The target is bacterial tRNA-specific adenosine deaminase.

Target sequence: MNKVKDDIYWMYKAIEQAHKAQEIGEIPVGAVLVVDNKIIAKGWNHSIIDNDPTAHAEIMALRKGGKHLQNYRLLDATLYITLEPCVMCAGAIVHSRVKRVVYGASDLKTGAAGSFIDILQHPGMNHKVEITSGVLGEECSQLLSQFFKMRRAEKKQLKKQKNSPVLVSTEQATKE

Starting binder sequence: SREELIRQLRKLLEKLKIEIIWDENFVFYAENFMESGGGKELYENAKEDLEWFRSRYKQVYKELQEALQ

Co-folded model of the target and the binder:
């Protein structure tokens, strides 16, 4: 393909990855890594299912990108993320030498690309990452809030089941 | 039977433990969105859910200890 895609196009691809996280019950954060107008890696949250506190969408994409390029330095790559990266992921992004980060929703409590703190542009870091924020920001924010609402509804159903005596039940409690 | 009750209580504790872990992660993430529309209510509901499952876990644990006596 010879058309250059814009940031909105690539952020929709990251949103597709966020939906994959949602399908497995993870918080829906997604990422794609782009070089030369091509996705070279995709990532979505795996922290709970993999029992891995570092398995954020960004980390998954960076690892796969390194394997794809056969180089842990991801020069000329742009990383698209549906949510502002935290301190852990921002450090990994700097270490990977990614050229540019584009994120959707801000993360006011833990965001490390300008909200809570700015690691990506911090003068003490040995690599500066270009930042573009807010691309499809409302859509990315709604993705998270909609997931939390669905989770609340599921919890209400689970409370009904866990509070019910039926499963601790009469059928087997009378033997002895 | 007593043995069947003990087995079911242990199984319920494991299910509750899984839900508590999910709720802890949920509360952590929901805290980040308290300032968006509806985010404060979502965060407080998530905390309420976590407290409910923690309380239920303690109750079931007590029942298990009584059944083991």
């Amino acid at each position: 393909m010879n058309k250059v895609k814009d940031d909105i196009y690539w952020m929709y691809k990251a949103i597709e990855q966020a939906h994959k996280a949602q399908e497995i019950g993870e918080i829906p954060v997604g990422a794609v890594l782009v070089v030369d107008n091509k996705i070279i890696a995709k990532g979505w949250n795996h922290s709970i299912i993999d029992n891995d506190p570092t398995a954020h969408a960004e980390i998954m994409a960076l690892r796969k990108g390194g394997k794809h390029l056969q180089n842990y330095r991801l020069l000329d790559a742009t990383l698209y993320i549906t949510l502002e990266p935290c301190v852990m992921c921002a450090g990994a992004i700097v270490h990977s030498r990614v050229k540019r980060v584009v994120y959707g929703a801000s993360d006011l409590k833990t965001g490390a690309a300008g909200s809570f703190i700015d690691i990506l542009q911090h003068p003490g870091m040995n690599h500066k990452v270009e930042i573009t924020s807010g691309v499809l920001g409302e859509e990315c924010s709604q993705l998270l809030s909609q997931f939390f609402k669905m989770r609340r509804a599921e919890k209400k159903q689970l409370k009904k089941q866990k509070n019910s005596p039926v499963l601790v039940s009469t059928e087997q409690a009378t033997k002895e | 039977s007593r043995e069947e009750l003990i087995r079911q209580l242990r199984k319920l504790l494991e299910k509750l433990k899984i839900e508590i872990i999910w709720d802890e992660n949920f509360v952590f993430y929901a805290e980040n969105f308290m300032e968006s529309g509806g985010g404060k209510e979502l965060y407080e509901n998530a905390k309420e859910d976590l407290e409910w499952f923690r309380s239920r876990y303690k109750q079931v644990y007590k029942e298990l200890q009584e059944a083991l006596q």

All structures and binding effects here are computed rather than measured, so they may be mistaken.

## Mutant 1: F26->E

Q: Binder F26, in helix 1, rests against target F147, F148 and R151. How does F26->E compare with the starting design?

A: It probably outperforms the start, and it becomes the running best. Binder E26 still touches target F148 and R151 and forms salt bridges with R151 and K155, although binder E19 loses its bridge to K155. The likely gain is a negative charge beside basic side chains that phenylalanine cannot neutralise.

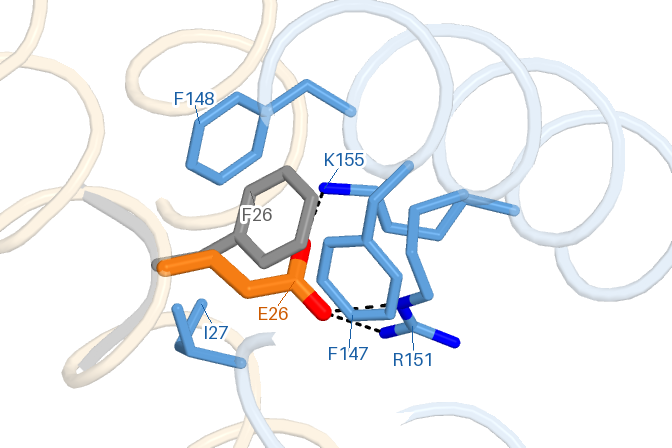
F26->E with the old side chain in gray, the new one in orange, and target I27, F147, F148, R151 and K155 in blue. Only one of the repeated predictions is pictured each time, with dashes for its possible hydrogen bonds; the text counts only contacts that most of the models share.

## Mutant 2: N25->D

Q: Binder N25 sits against target I48. What does N25->D do to recognition of the target?

A: Recognition is predicted to suffer, so N25 stays. The aspartate only grazes target I27 and I48, and binder W22 loses contact with target E26 and I49. A charge is probably harder to accommodate than a neutral amide beside these hydrophobic isoleucines.

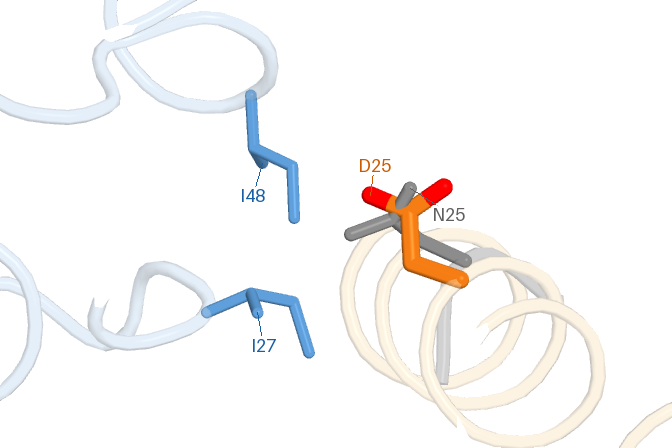
N25->D with target I27 and I48.

## Mutant 3: D49->Y

Q: Binder D49, in helix 2, forms salt bridges with target R152, K155 and K159. Is D49->Y good or bad news for binding?

A: Bad news: predicted binding falls sharply, and D49 is retained. The mutant cannot be placed reliably on the target, so its contacts are unknown. Replacing a small acid with a bulky neutral ring presumably leaves the basic cluster without its central partner.

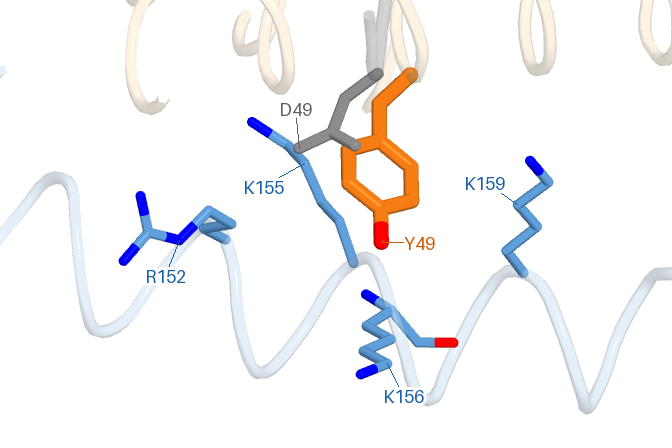
D49->Y with target R152, K155, K156 and K159.

## Mutant 4: K15->E and E19->D

Q: In binder helix 1, K15 grazes target K162, while E19 pairs with target R151. How do K15->E and E19->D together compare with the running best?

A: The pair probably outperforms it, and both mutations are carried forward. Binder D19 now bridges to target K162, which E15 only brushes. The shorter acid may suit this lysine, and reversing the charge at 15 may ease repulsion, but neither mutation can be credited alone.

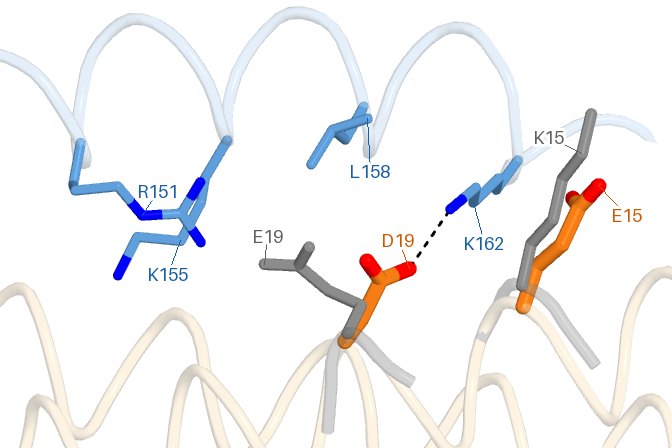
K15->E and E19->D with target R151, K155, L158 and K162.

## Mutant 5: A30->L

Q: Binder A30 touches target F148. How does A30->L affect recognition?

A: Predicted recognition looks essentially the same, so A30 stays. Leucine also meets target F148, while binder Y29 leaves that ring and gains a hydrogen bond to target N45. The extra bulk seems to redistribute contacts without improving the fit.

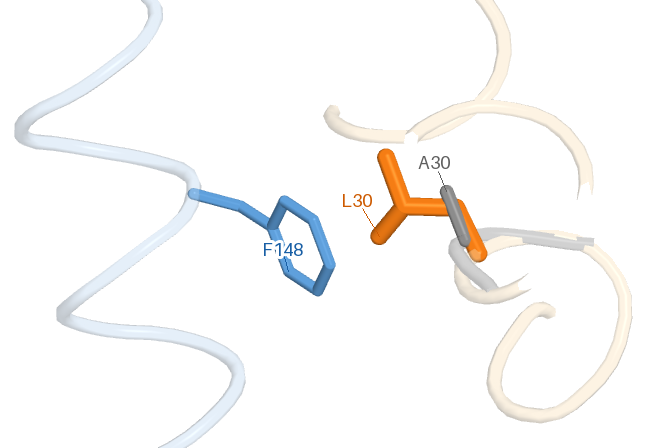
A30->L with target F148.

## Mutant 6: G39->P

Q: Binder G39 lies in the loop between the helices and has no lasting contact with the target. Is G39->P good or bad news for binding?

A: Very good news: predicted binding rises greatly, making this the running best. Proline has no stable target contact either. Elsewhere, binder I21, E26 and F33 gain contacts with target I48, F147 and S141 respectively, while some other contacts disappear. These shifts do not clearly explain so large a gain. Proline restricts the backbone far more than glycine, so it may hold the helices in a favorable arrangement.

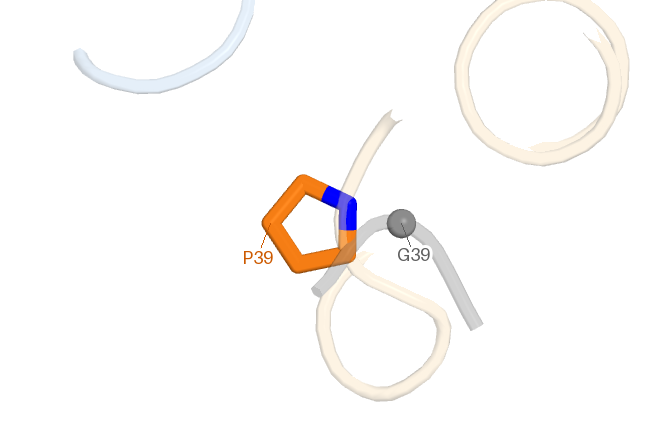
G39->P, with no target residue near enough to be drawn.

## Mutant 7: E26->W

Q: Binder E26 lies against target F147 and bridges to R151 and K155. How does E26->W fare against the running best?

A: It probably underperforms, and the glutamate stays. Tryptophan touches target G25, F147, R151 and K155 and hydrogen-bonds to the G25 backbone, but it cannot form salt bridges. With both phenylalanine and tryptophan ranking below glutamate, charge appears to matter more here than aromatic surface.

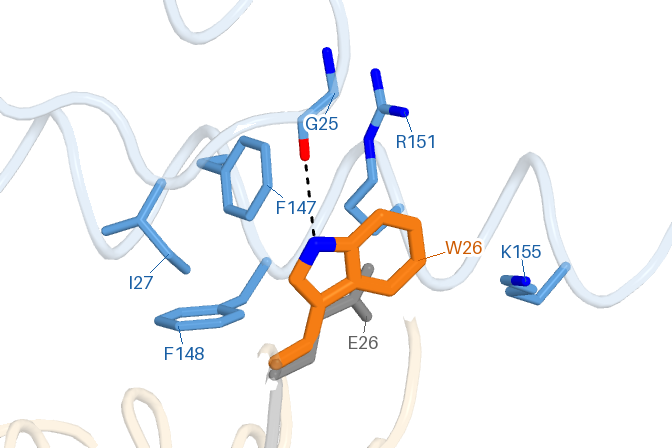
E26->W with target G25, I27, F147, F148, R151 and K155.

## Mutant 8: E15->D

Q: Binder E15 makes only glancing contact with target K162. What is the effect of E15->D on recognition?

A: Recognition is predicted to hold steady, and E15 is kept. Aspartate brushes the same lysine and carries the same charge, so side-chain length probably matters little at this edge of the interface.

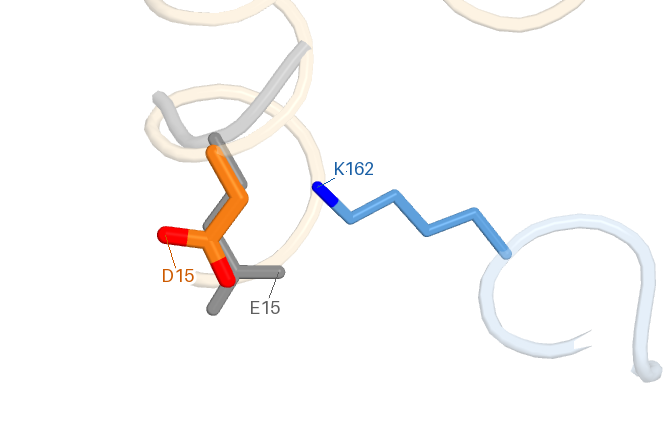
E15->D with target K162.

## Mutant 9: I21->L

Q: Binder I21 leans on target I48. Is I21->L good or bad news for binding?

A: It is neutral news for predicted binding, so I21 remains. Leucine keeps the contact with target I48, suggesting that either hydrophobic shape serves.

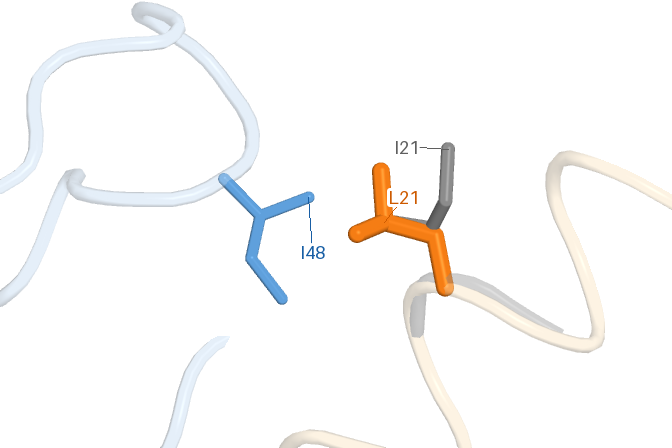
I21->L with target I48.

## Mutant 10: E35->V

Q: Binder E35, near the end of helix 1, touches target K109. How does E35->V compare with the running best?

A: It probably matches it and is not adopted. Valine contacts target L108 and K109, while binder N32 gains contact with target D107 and a hydrogen bond to T110. Added contacts along this target loop apparently bring little net benefit.

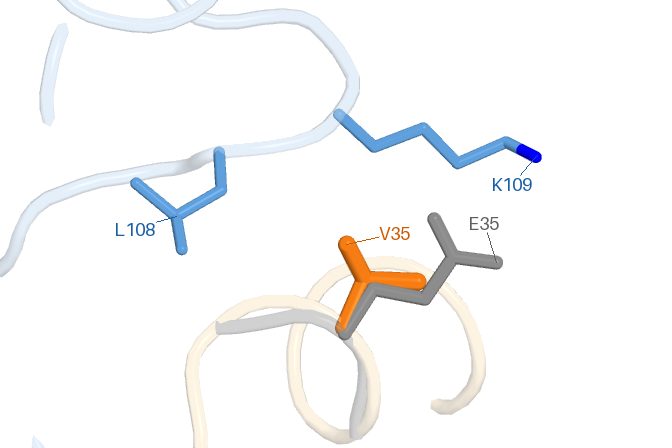
E35->V with target L108 and K109.

## Mutant 11: D23->N

Q: Binder D23 forms salt bridges with target R151 and K155. How does recognition respond to D23->N?

A: Modelled recognition is about the same, and D23 stays. Asparagine gives up the salt bridges but hydrogen-bonds to target K155. That bond, along with the nearby binder acids E26 and D49, may make the charge at 23 dispensable.

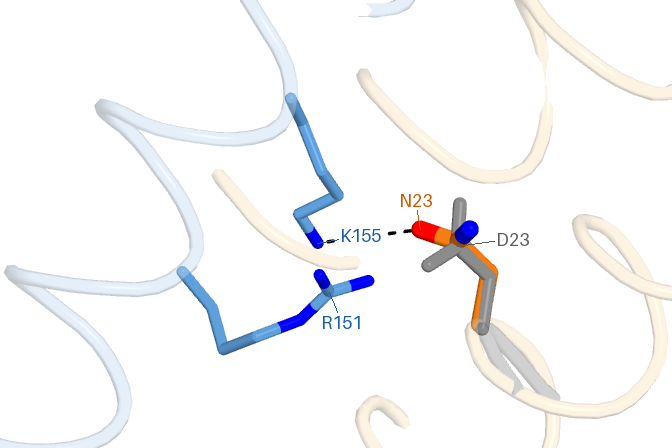
D23->N with target R151 and K155.

## Mutant 12: D49->K

Q: Binder D49 pairs with target R152, K155 and K159 in the running best. Is D49->K good or bad news for binding?

A: Bad news: binding is expected to suffer severely, so the mutation is dropped. The lysine touches target K155 and puts a positive charge near R151, and binder D23 loses its salt bridges too. Since tyrosine is also very costly here, losing the acid is the likely common cause, with repulsion perhaps adding to it.

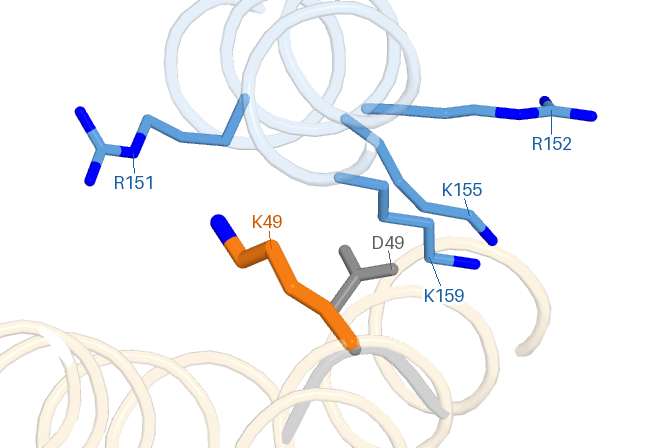
D49->K with target R151, R152, K155 and K159.

## Mutant 13: E4->S

Q: Binder E4, at the start of helix 1, just reaches target Q172. How does E4->S measure up to the running best?

A: It probably performs about equally, and E4 is retained. Serine makes no persistent target contact, which suggests that this peripheral position contributes little.

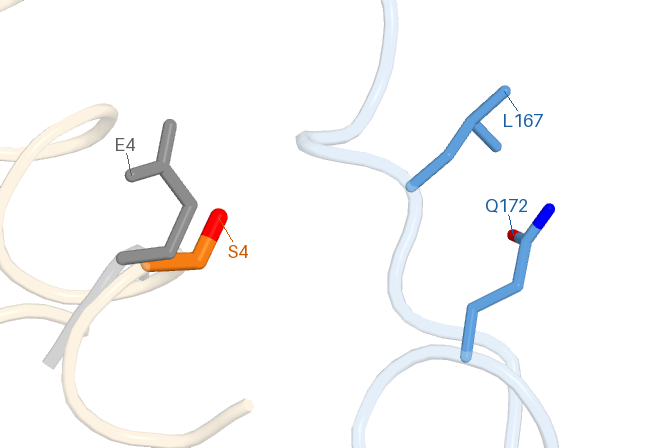
E4->S with target L167 and Q172.

## Mutant 14: L12->Y and W22->M

Q: Binder L12 rests on target K162, and binder W22 covers target G25, E26, I48 and I49. What do L12->Y and W22->M do to recognition?

A: Recognition looks essentially unchanged in the prediction, and neither is kept. Tyrosine stays against target K162 and adds a hydrogen bond to its backbone, while methionine reaches only target G25 and I48. A gain may offset a loss, or both mutations may be nearly neutral.

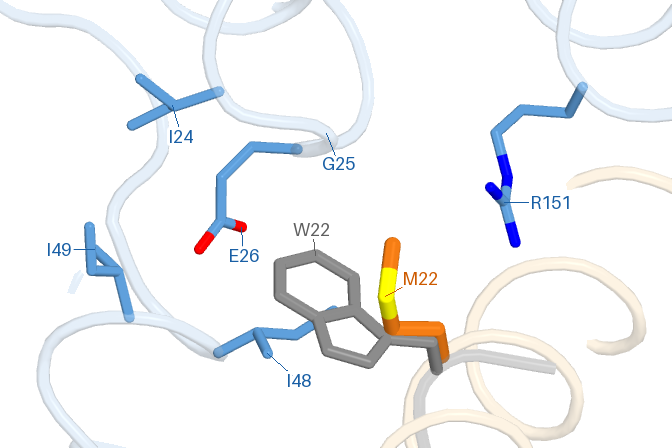
W22->M with target I24, G25, E26, I48, I49 and R151.

## Mutant 15: D19->Y and L42->E

Q: Binder D19 pairs with target K162, and binder L42, in helix 2, nestles against target S145, F148 and K149. Are D19->Y and L42->E good or bad news for binding?

A: Bad news: predicted binding weakens, and both are set aside. Tyrosine lies against target L158 and K162 without a salt bridge, and glutamate keeps only the F148 contact. Binder E48 and D49 also lose their bridges to target R152. Either removing the acid at 19 or placing a charge against a hydrophobic ring could be responsible.

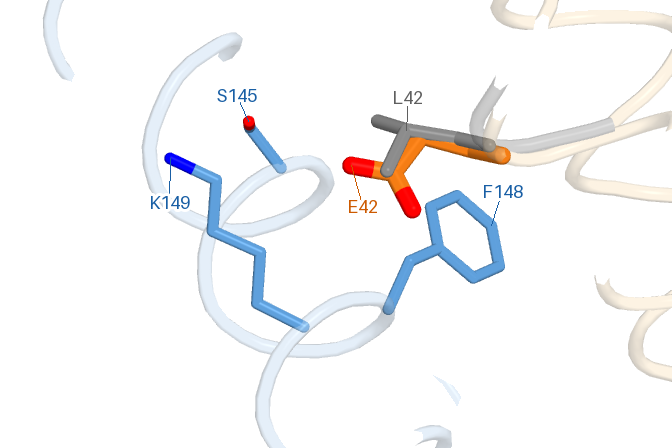
L42->E with target S145, F148 and K149.

## Mutant 16: L16->E and E48->W

Q: Binder L16 touches target K162, and binder E48 forms a salt bridge with target R152. How do L16->E and E48->W compare with the running best?

A: Together they probably underperform it, so neither goes forward. Binder E16 gains a salt bridge to target K162, but W48 has none to R152 and merely skims K159. Binder L12, L42 and W52 also lose contacts. The lost pairing may outweigh the new one, though the mutations' effects cannot be separated.

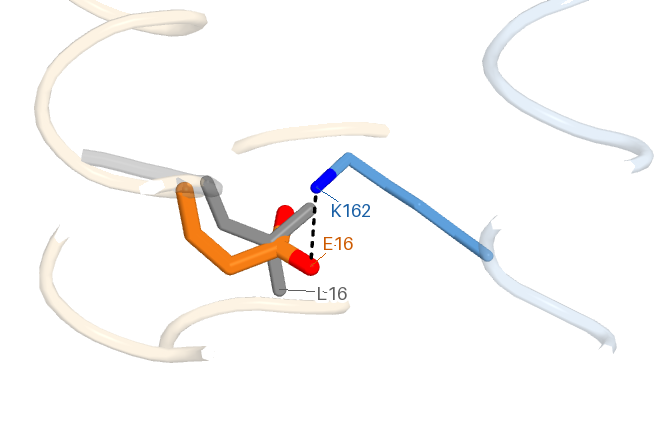
L16->E with target K162.

## Mutant 17: L5->Q

Q: Binder L5, early in helix 1, has no consistent target partner. How does L5->Q influence recognition?

A: Recognition is expected to stay much the same, and L5 remains. Glutamine picks up a contact with target V168, in the C-terminal tail, where a light touch may be worth little.

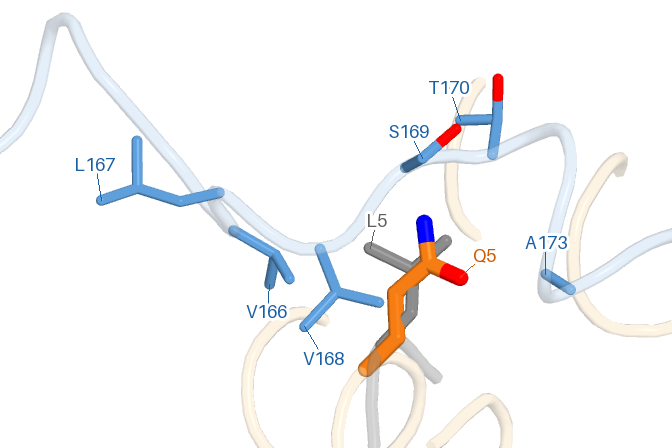
L5->Q with target V166, L167, V168, S169, T170 and A173.

## Mutant 18: Q8->F and N32->K

Q: Binder Q8 brushes target L167, and binder N32 sits against target K109. Are Q8->F and N32->K good or bad news for binding?

A: The prediction is neutral news, and neither is adopted. Phenylalanine meets target V166, while lysine touches target K109, forms a salt bridge with D107 and hydrogen-bonds to T110. These contacts look favorable and do not explain the lack of improvement.

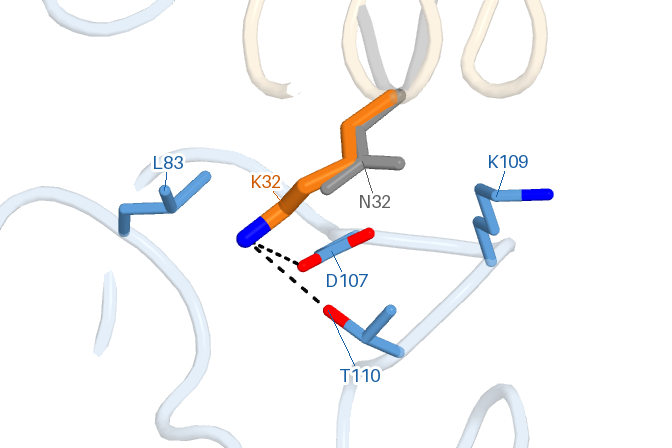
N32->K with target L83, D107, K109 and T110.

## The overall best design

The best design is mutant 6, which carries K15->E, E19->D, F26->E and G39->P. It is predicted to bind far better than the start, and its interface is modelled with confidence.

Final binder sequence: SREELIRQLRKLLEELKIDIIWDENEVFYAENFMESGGPKELYENAKEDLEWFRSRYKQVYKELQEALQ

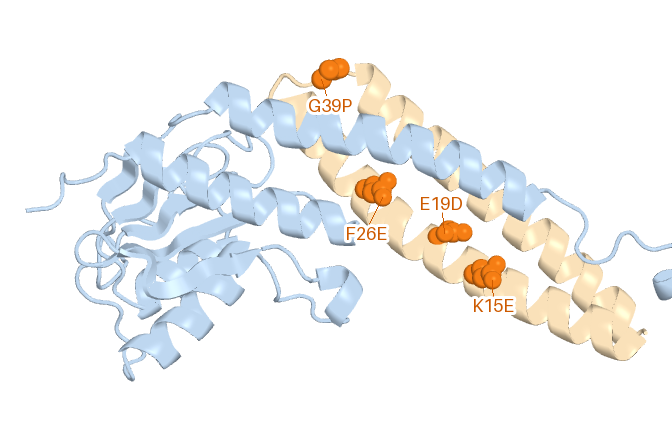
The whole final complex, with the target in pale blue, the binder in pale orange and the side chains that differ from the start as orange spheres.

## What this target wants

The predictions favor acidic side chains facing the target's basic helix, which presents R151, R152, K155, K159 and K162. Binder D49 is the clearest case, and glutamate at 26 ranks above both aromatics tried. Binder D19 and E48 extend this network, although their value is seen only through paired mutations. Not every salt bridge is needed, since position 23 tolerates asparagine. The predictions also strongly favor proline at binder position 39, probably for its effect on the loop between the helices.

Hydrophobic contacts surround the charged ones in the model. Binder I21 and W22 cover the region around target I48, binder A30, F33 and L42 gather around target F148, and binder W52 and F53 lie along the basic helix. Leucine is tolerated at 21 and 30, while F33, W52 and F53 are untested. The mutations tried near the binder's N-terminus or opposite the target loop from D107 to T110 bring no predicted gain.

The predictions argue against replacing the acids at binder positions 26 and 49 with aromatics, reversing the charge at 49, or putting an acid at 25 beside target I48. More tentatively, they favor keeping position 42 hydrophobic and positions 19 and 48 acidic.